Target: magnesium-dependent phosphatase-1 from Neocopepoda, possibly a single domain of it.

Target sequence: MANRLPSAMVFDLDGCVWDPEMYELWGSGGAPFTQQSNGDLLDRSKQRVVLMGDVRNIMKEFKLDPKWKGTTISIASRCDEPSWAAECIKKFQVGEGLTLDHVFDSNTREIYKGCKSGHLKTIARKTGFDLKDMMFFDNEYGNCQTVAKMGVTTVYTPNGVTREVFENGLSNFPTIDGTILGPKKRAGKW

Starting minibinder: MERFSMSEKRRIAREYFRLFRRRRRRRDDIDDDEDDRLIDRLKEAVLRFMETGDLDFLRRFFR

A model of the two together, with the target as the first chain:
């Protein structure tokens, strides 16, 4: 039976994997981050940074479930504080003694400014994978539009990576016609 | 203008960051260069507010 799993699963960070956005810690916050027993982090000003949705368990599964052994778990992020993001990756625990640092491939952590098409192209170049064999998660609809147009299966995650949106993405892999999976984008009024 | 403790300043700044985030998520057609410029201006406004306690730096940004 053919495996329907992607070659790479690419995640946005701020607002997708964790909350808040790193820039929301500007002022007197940010690094260093302190691990809490409940799995949260506190920045230097005791502001909480928390994993969203079902990210903790999903990331643990990437390391522990053998079906994921052939899949690269990557980052495509425009984070305003890359060093803070790197520290959060090292310190967020996902269970069984694992952190996000164990889960994300050390060679495909693309954290810098610019259009996410660049991030995805760089991951494809580094891995040798075709874009059509990749999956991408992002809480910003505009990023989803950009990446879906490239023929990457793209999942909109306005409430972070929940089990529901994650499984919906996998059920519809591949979707390479520009369709964005996940919940409908709400009209932007308020 | 009323003085704010450091913890009050942080709370106020976080409220304005959340407002910015909500506004940004509704504007999915903004280009990345414009978004980068807006974030830099927000950073400057927050740093001025944190330094002075003058809320007008934040209010003017969101006007």
């Amino acid at each position: 039976m053919a495996n329907r799993l992607p070659s790479a699963m690419v995640f946005d960070l701020d607002g997708c994997v964790w909350d808040p956005e790193m820039y929301e810690l500007w002022g007197s916050g940010g690094a260093p981050f302190t691990q809490q027993s409940n799995g949260d982090l506190l920045d230097r000003s005791k502001q909480r940074v928390v994993l969203m949705g079902d990210v903790r368990n999903i990331m643990k599964e990437f390391k522990l479930d053998p079906k994921w052994k052939g899949t690269t778990i990557s980052i495509a992020s425009r984070c305003d504080e890359p060093s803070w993001a790197a520290e959060c990756i090292k310190k967020f625990q996902v269970g069984e003694g694992l952190t996000l640092d164990h889960v994300f491939d050390s060679n495909t952590r693309e954290i810098y400014k610019g259009c996410k098409s660049g991030h995805l192209k760089t991951i494809a170049r580094k891995t040798g994978f075709d874009l059509k064999d990749m999956m991408f998660f992002d809480n910003e609809y505009g990023n989803c539009q950009t990446v879906a147009k490239m023929g990457v299966t793209t999942v909109y995650t306005p409430n972070g990576v929940t089990r529901e949106v994650f499984e919906n993405g996998l059920s519809n892999f591949p979707t390479i016609d520009g369709t964005i999976l996940g919940p409908k984008k709400r009209a932007g009024k308020w | 203008m009323e003085r704010f403790s450091m913890s009050e300043k942080r709370r106020i700044a976080r409220e304005y960051f959340r407002l910015f985030r909500r506004r940004r998520r509704r504007r999915d057609d903004i280009d990345d260069d414009e978004d980068d410029r807006l974030i830099d201006r927000l950073k400057e406004a927050v740093l001025r507010f944190m330094e002075t306690g003058d809320l007008d730096f934040l209010r003017r940004f969101f006007r």

All structures and binding effects here are model predictions, and experiments might show something different.

## Round 1: F20L/R24M

In silico, the F20L/R24M variant's affinity was on par with the starting design, which remained the running best. In the binder's first helix, Phe20 had packed against target Tyr23, while Leu20 made no steady contact. Position 24 only grazed the target with either side chain. Binder Arg14 gained a salt bridge to target Glu24, which may have offset losses that included binder Asp32's hydrogen bond to the target's Cys115 backbone.

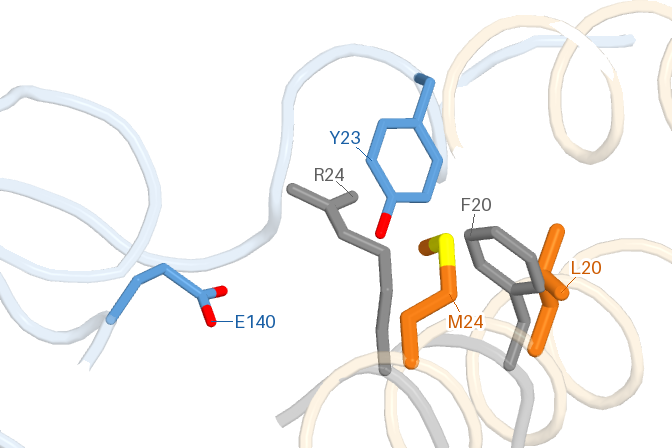
F20L/R24M near target Tyr23 and Glu140, with old side chains gray, new ones orange and target residues blue. Here and below, any dashes link polar atoms that lie close in one sampled model; the text counts only contacts that most of the models share.

## Round 2: R26K/D35R

The predicted effect of R26K/D35R on binding was detrimental. Binder position 26 moved from target Trp190 to Gly188 and Lys189. In the second helix, Asp35 had formed a salt bridge with target Arg78, and Arg35 put a positive charge there instead. Repulsion is a plausible cause, though neither mutation was tested alone.

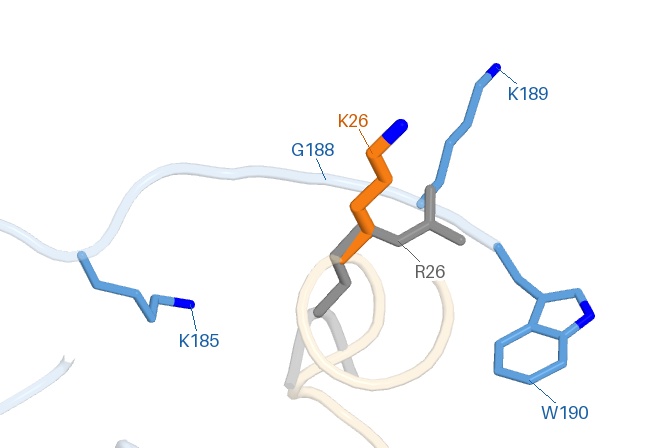
R26K with target Lys185, Gly188, Lys189 and Trp190.

## Round 3: R14G/R25L

Introducing R14G/R25L brought a decline in modelled binding. Both binder arginines had only brushed the target. Gly14 made no steady contact, and Leu25 packed against target Glu140, a carboxylate that leucine cannot pair with. Glycine may also have loosened the first helix, but the contacts did not settle the cause.

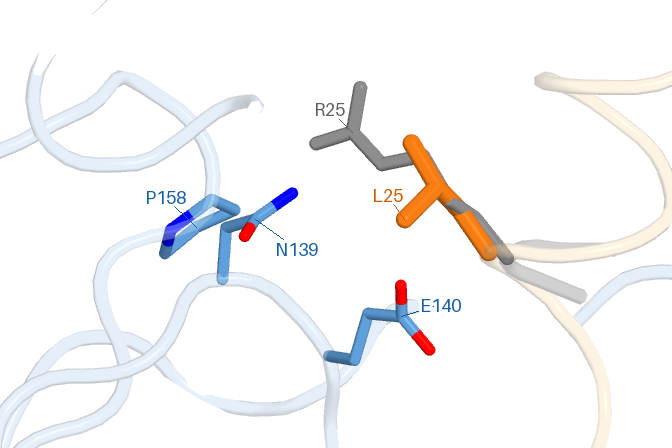
R25L with target Asn139, Glu140 and Pro158.

## Round 4: K43F

The K43F variant's computed affinity fell far below the running best. Lys43, in the binder's second helix, had lain against target Trp26. With phenylalanine, the complex could not be placed reliably, so the new contacts were unknown. A flexible, charged chain may suit this spot better than a rigid ring.

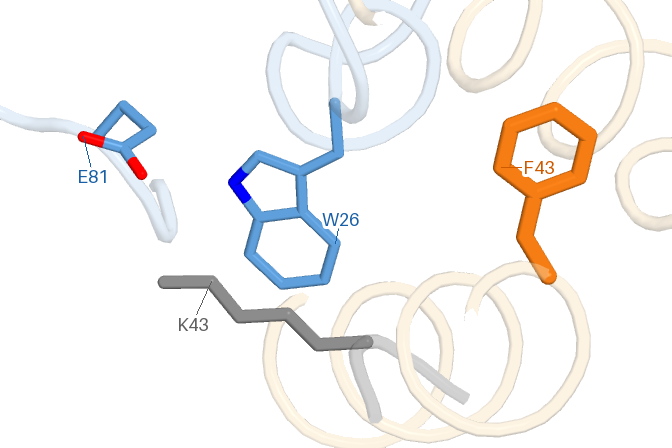
K43F laid onto the earlier design's pose, with target Trp26 and Glu81.

## Round 5: D32Q/K43I

The predicted effect of D32Q/K43I was severely detrimental, and again no dependable pose emerged. Binder Asp32 had paired with target Arg78 and hydrogen-bonded to the Cys115 backbone, and glutamine removed its charge. Binder Lys43 again gave way to a hydrophobic residue beside target Trp26. Either change could have been responsible.

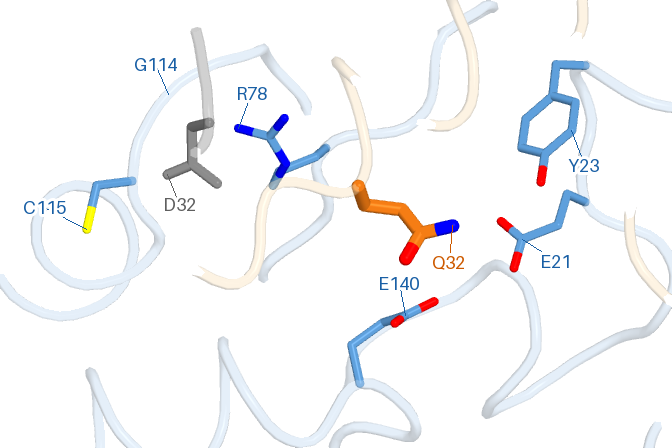
D32Q laid onto the earlier design's pose, with target Arg78, Cys115 and nearby residues.

## Round 6: R21I

Introducing R21I produced a large decline in predicted binding. From the binder's first helix, Arg21 had formed salt bridges with target Asp19 and Glu24 and packed against Glu21. Ile21 packed on target Tyr23 and Glu24 but offered no countercharge, suggesting that this acidic patch needs a cation.

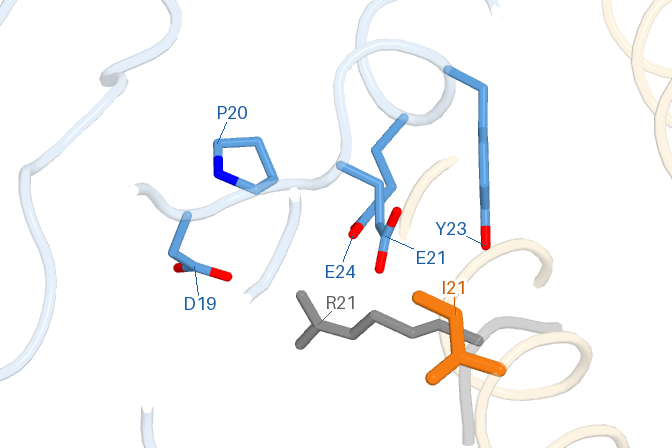
R21I with target Asp19, Glu21, Tyr23 and Glu24.

## Round 7: R10K/D28E

In silico, the R10K/D28E variant's affinity matched the running best, which stayed unchanged. Binder Arg10 had hydrogen-bonded to target Ser28 and packed on Ser45, whereas Lys10 only skimmed them. In the binder's loop, Glu28 preserved Asp28's salt bridge to target Lys185 and added packing. Both mutations conserved charge, which may explain the tolerance.

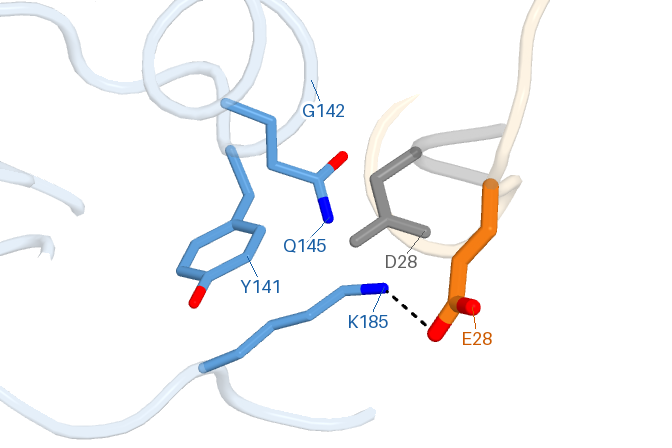
D28E with target Tyr141, Gly142, Gln145 and Lys185.

## Round 8: R14G/R26M

The computed effect of R14G/R26M was strongly detrimental, with no trustworthy pose. Binder Arg14 had lightly touched the target around Pro20 and Gln47, and binder Arg26 had rested on Trp190. Glycine at position 14 had now appeared in two poorer variants, but never alone, so its share remained uncertain.

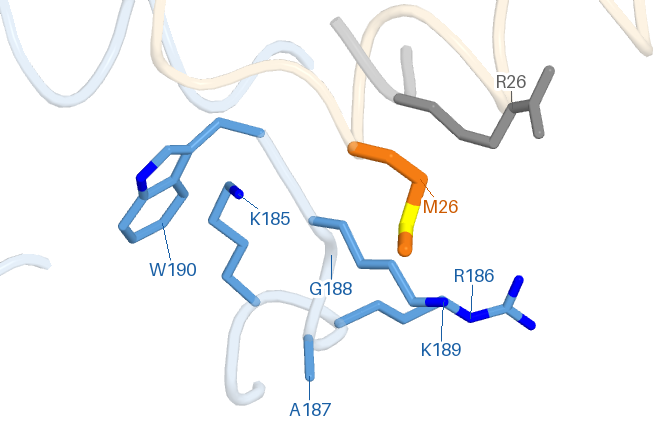
R26M with target residues Lys185 through Trp190.

## Round 9: R14H/D36A

Introducing R14H/D36A caused a steep decline in modelled binding and left the pose uncertain. Binder Asp36 had formed salt bridges with target Arg78 and Lys113, which alanine cannot do. That looked like the greater chemical loss, although binder Arg14 could matter more than its slight contacts implied.

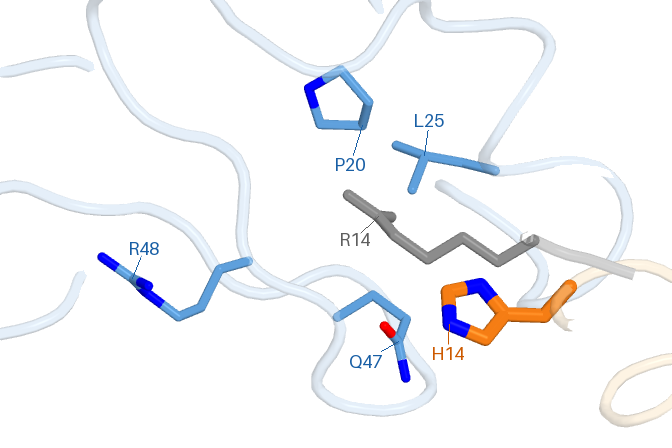
R14H with target Pro20, Leu25, Gln47 and Arg48.

## Round 10: I39V

The I39V variant's predicted affinity declined relative to the running best. Ile39, in the binder's second helix, had packed against target Tyr23, Trp26 and Asp80, while the shorter valine reached only Trp26. Binder Leu42 picked up contact with Tyr23, apparently without making up for the lost reach.

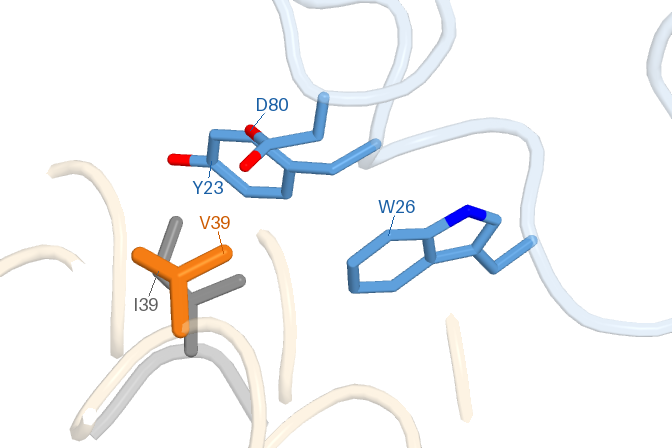
I39V with target Tyr23, Trp26 and Asp80.

## Round 11: R10Y/R26Q

The effect of R10Y/R26Q on computed binding was heavily detrimental. Binder Tyr10 still packed on target Ser28 and Ser45, with the hydrogen bond now going to Ser45. Binder Gln26 lost arginine's hold on target Trp190, and binder Ile39 slipped off Trp26. These changes did not clearly account for so large a drop.

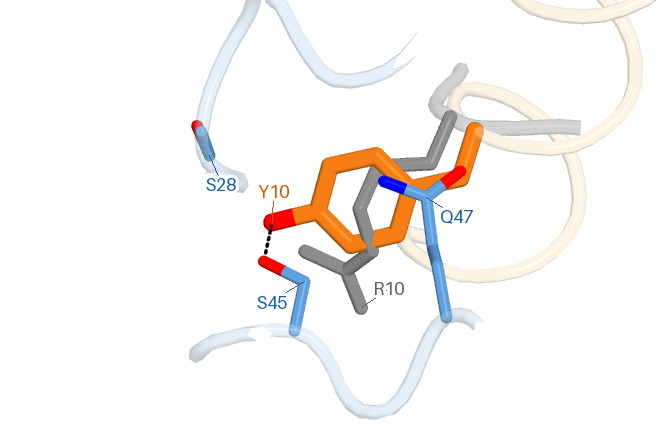
R10Y with target Ser28, Ser45 and Gln47.

## Round 12: R10Q/I39Y

Introducing R10Q/I39Y gave an improvement in predicted binding, and this variant became the running best. Binder Gln10 hydrogen-bonded to target Ser28 and the backbone of Trp26 and Ser28, and packed on Gly27 and Gln47. An amide both donates and accepts hydrogen bonds, which may suit this polar edge. Binder Tyr39 kept target Tyr23 and Asp80 but gave up Trp26. The credit could not be divided between the mutations.

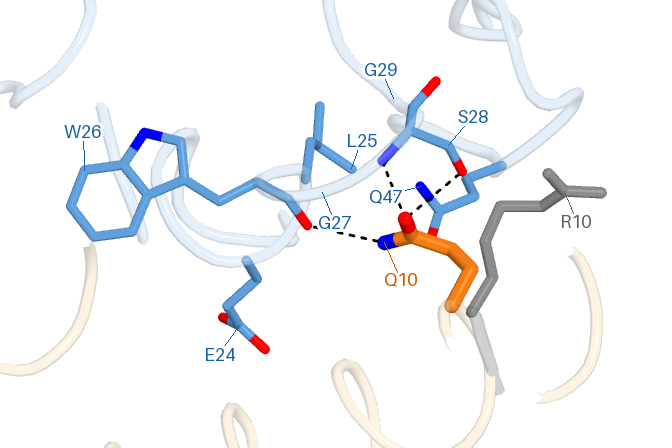
R10Q with target Trp26, Gly27, Ser28, Gln47 and their neighbors.

## Round 13: F17Y/F20T

In silico, the F17Y/F20T variant's affinity dropped far below the new running best. Binder Tyr17 retained phenylalanine's packing on target Tyr23, Glu24 and Trp26 and added a hydrogen bond to the Trp26 backbone. Binder Thr20 lost target Tyr23, and binder Arg21 lost its salt bridge to Asp19. Leu20 had also lost Tyr23 without a net penalty, so the added hydroxyl at 17 or threonine's poor fit in a helix may have mattered more.

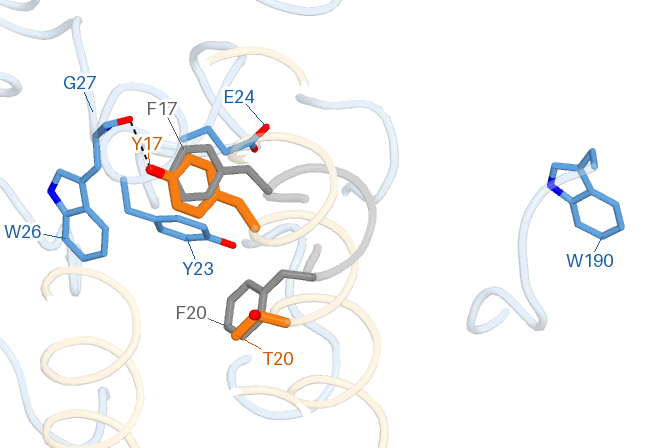
F17Y/F20T with target Tyr23, Glu24, Trp26, Gly27 and Trp190.

## Round 14: Q10E

The modelled effect of Q10E was neutral, so glutamine stayed. Binder Glu10 gave up the hydrogen bonds to the target backbone but bonded to Ser28 and Ser45. Serine hydroxyls can partner either an amide or a carboxylate, which may explain the even trade.

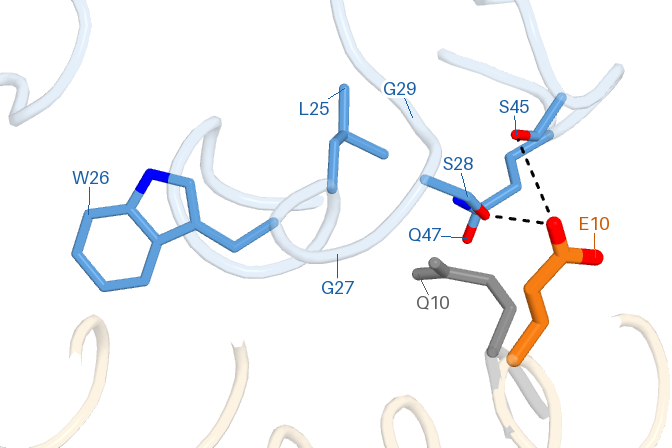
Q10E with target Trp26, Ser28, Ser45, Gln47 and their neighbors.

## Round 15: F17L

Introducing F17L improved predicted binding, and the mutation was carried forward. Binder Leu17 kept the packing on target Glu24 and Trp26 but lost Tyr23, and several contacts elsewhere also disappeared. The contacts did not explain the gain, though a smaller nonpolar side chain may sit more easily here.

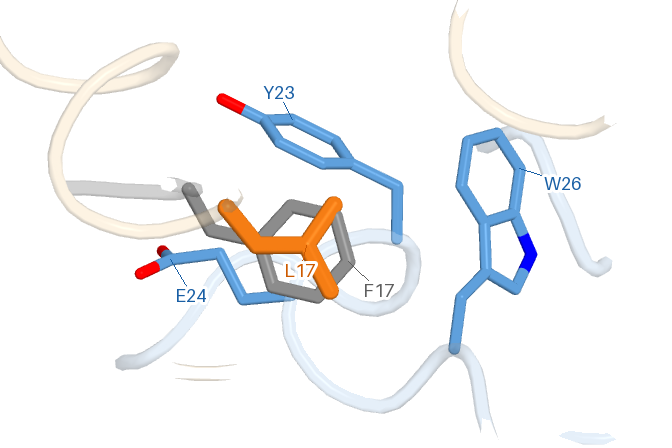
F17L with target Tyr23, Glu24 and Trp26.

## Round 16: R26A/Y39L

The R26A/Y39L variant's computed affinity improved over the running best, and both mutations were kept. Binder Arg26 had by then been only grazing the target near Gly188 and Lys189, as alanine also did. Binder Leu39 retained target Tyr23 and traded Asp80 for Trp26. Nonpolar packing against both rings plausibly helped, but neither mutation was isolated.

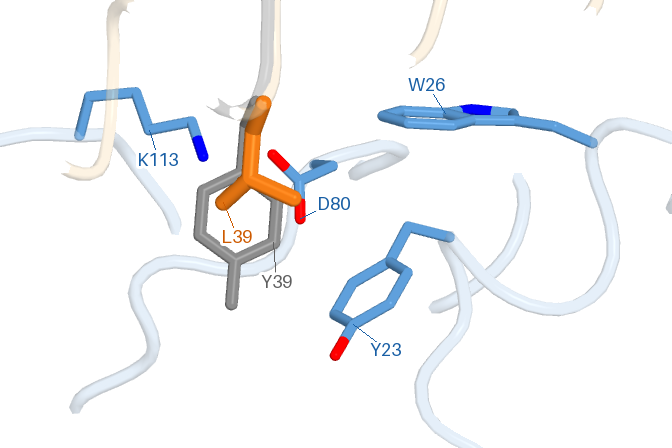
Y39L with target Tyr23, Trp26, Asp80 and Lys113.

## The final design and the target's preferences

The best design overall carried R10Q/F17L/R26A/I39L. It was predicted to bind far better than the start, with a confidently modelled interface.

Final sequence: MERFSMSEKQRIAREYLRLFRRRRRARDDIDDDEDDRLLDRLKEAVLRFMETGDLDFLRRFFR

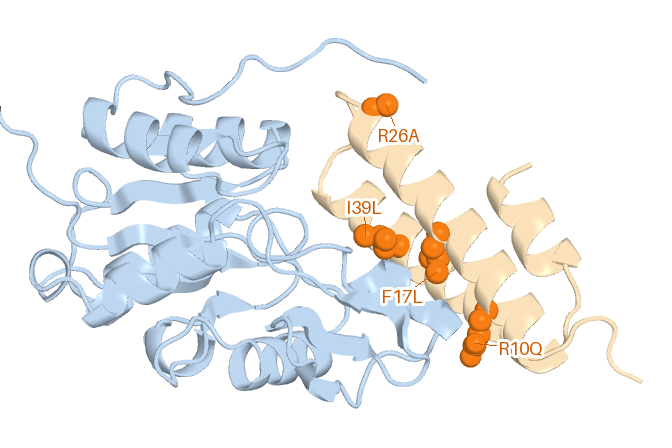
The final complex, with the target pale blue, the binder pale orange and side chains that differ from the start as orange spheres.

The predictions favored nonpolar packing around target Tyr23 and Trp26. In the final model, binder Leu17 and Leu39 each touched both rings, supported by Phe20, Leu42 and Val46. Leucine outperformed phenylalanine at 17, while position 39 seemed to need enough length to reach Tyr23. Binder Lys43 lay on target Trp26 and paired with Glu81, and both variants with a hydrophobic replacement there fared very poorly.

Around that core, the predictions favored complementary charges. Binder Arg21 against target Asp19 and Glu24 had the clearest support. Binder Asp32, Asp35 and Asp36 faced the basic patch of target Arg78 and Lys113, and variants that neutralized or reversed any of them did worse, though always alongside another mutation. Either acid appeared acceptable at binder position 28, opposite target Lys185.

At the edges, binder position 10 accommodated glutamine or glutamate near target Ser28 and Ser45, and position 26 did not need arginine in the final design. On paired evidence only, the predictions argued against glycine or histidine at binder position 14, tyrosine at 10 or 17, and threonine at 20.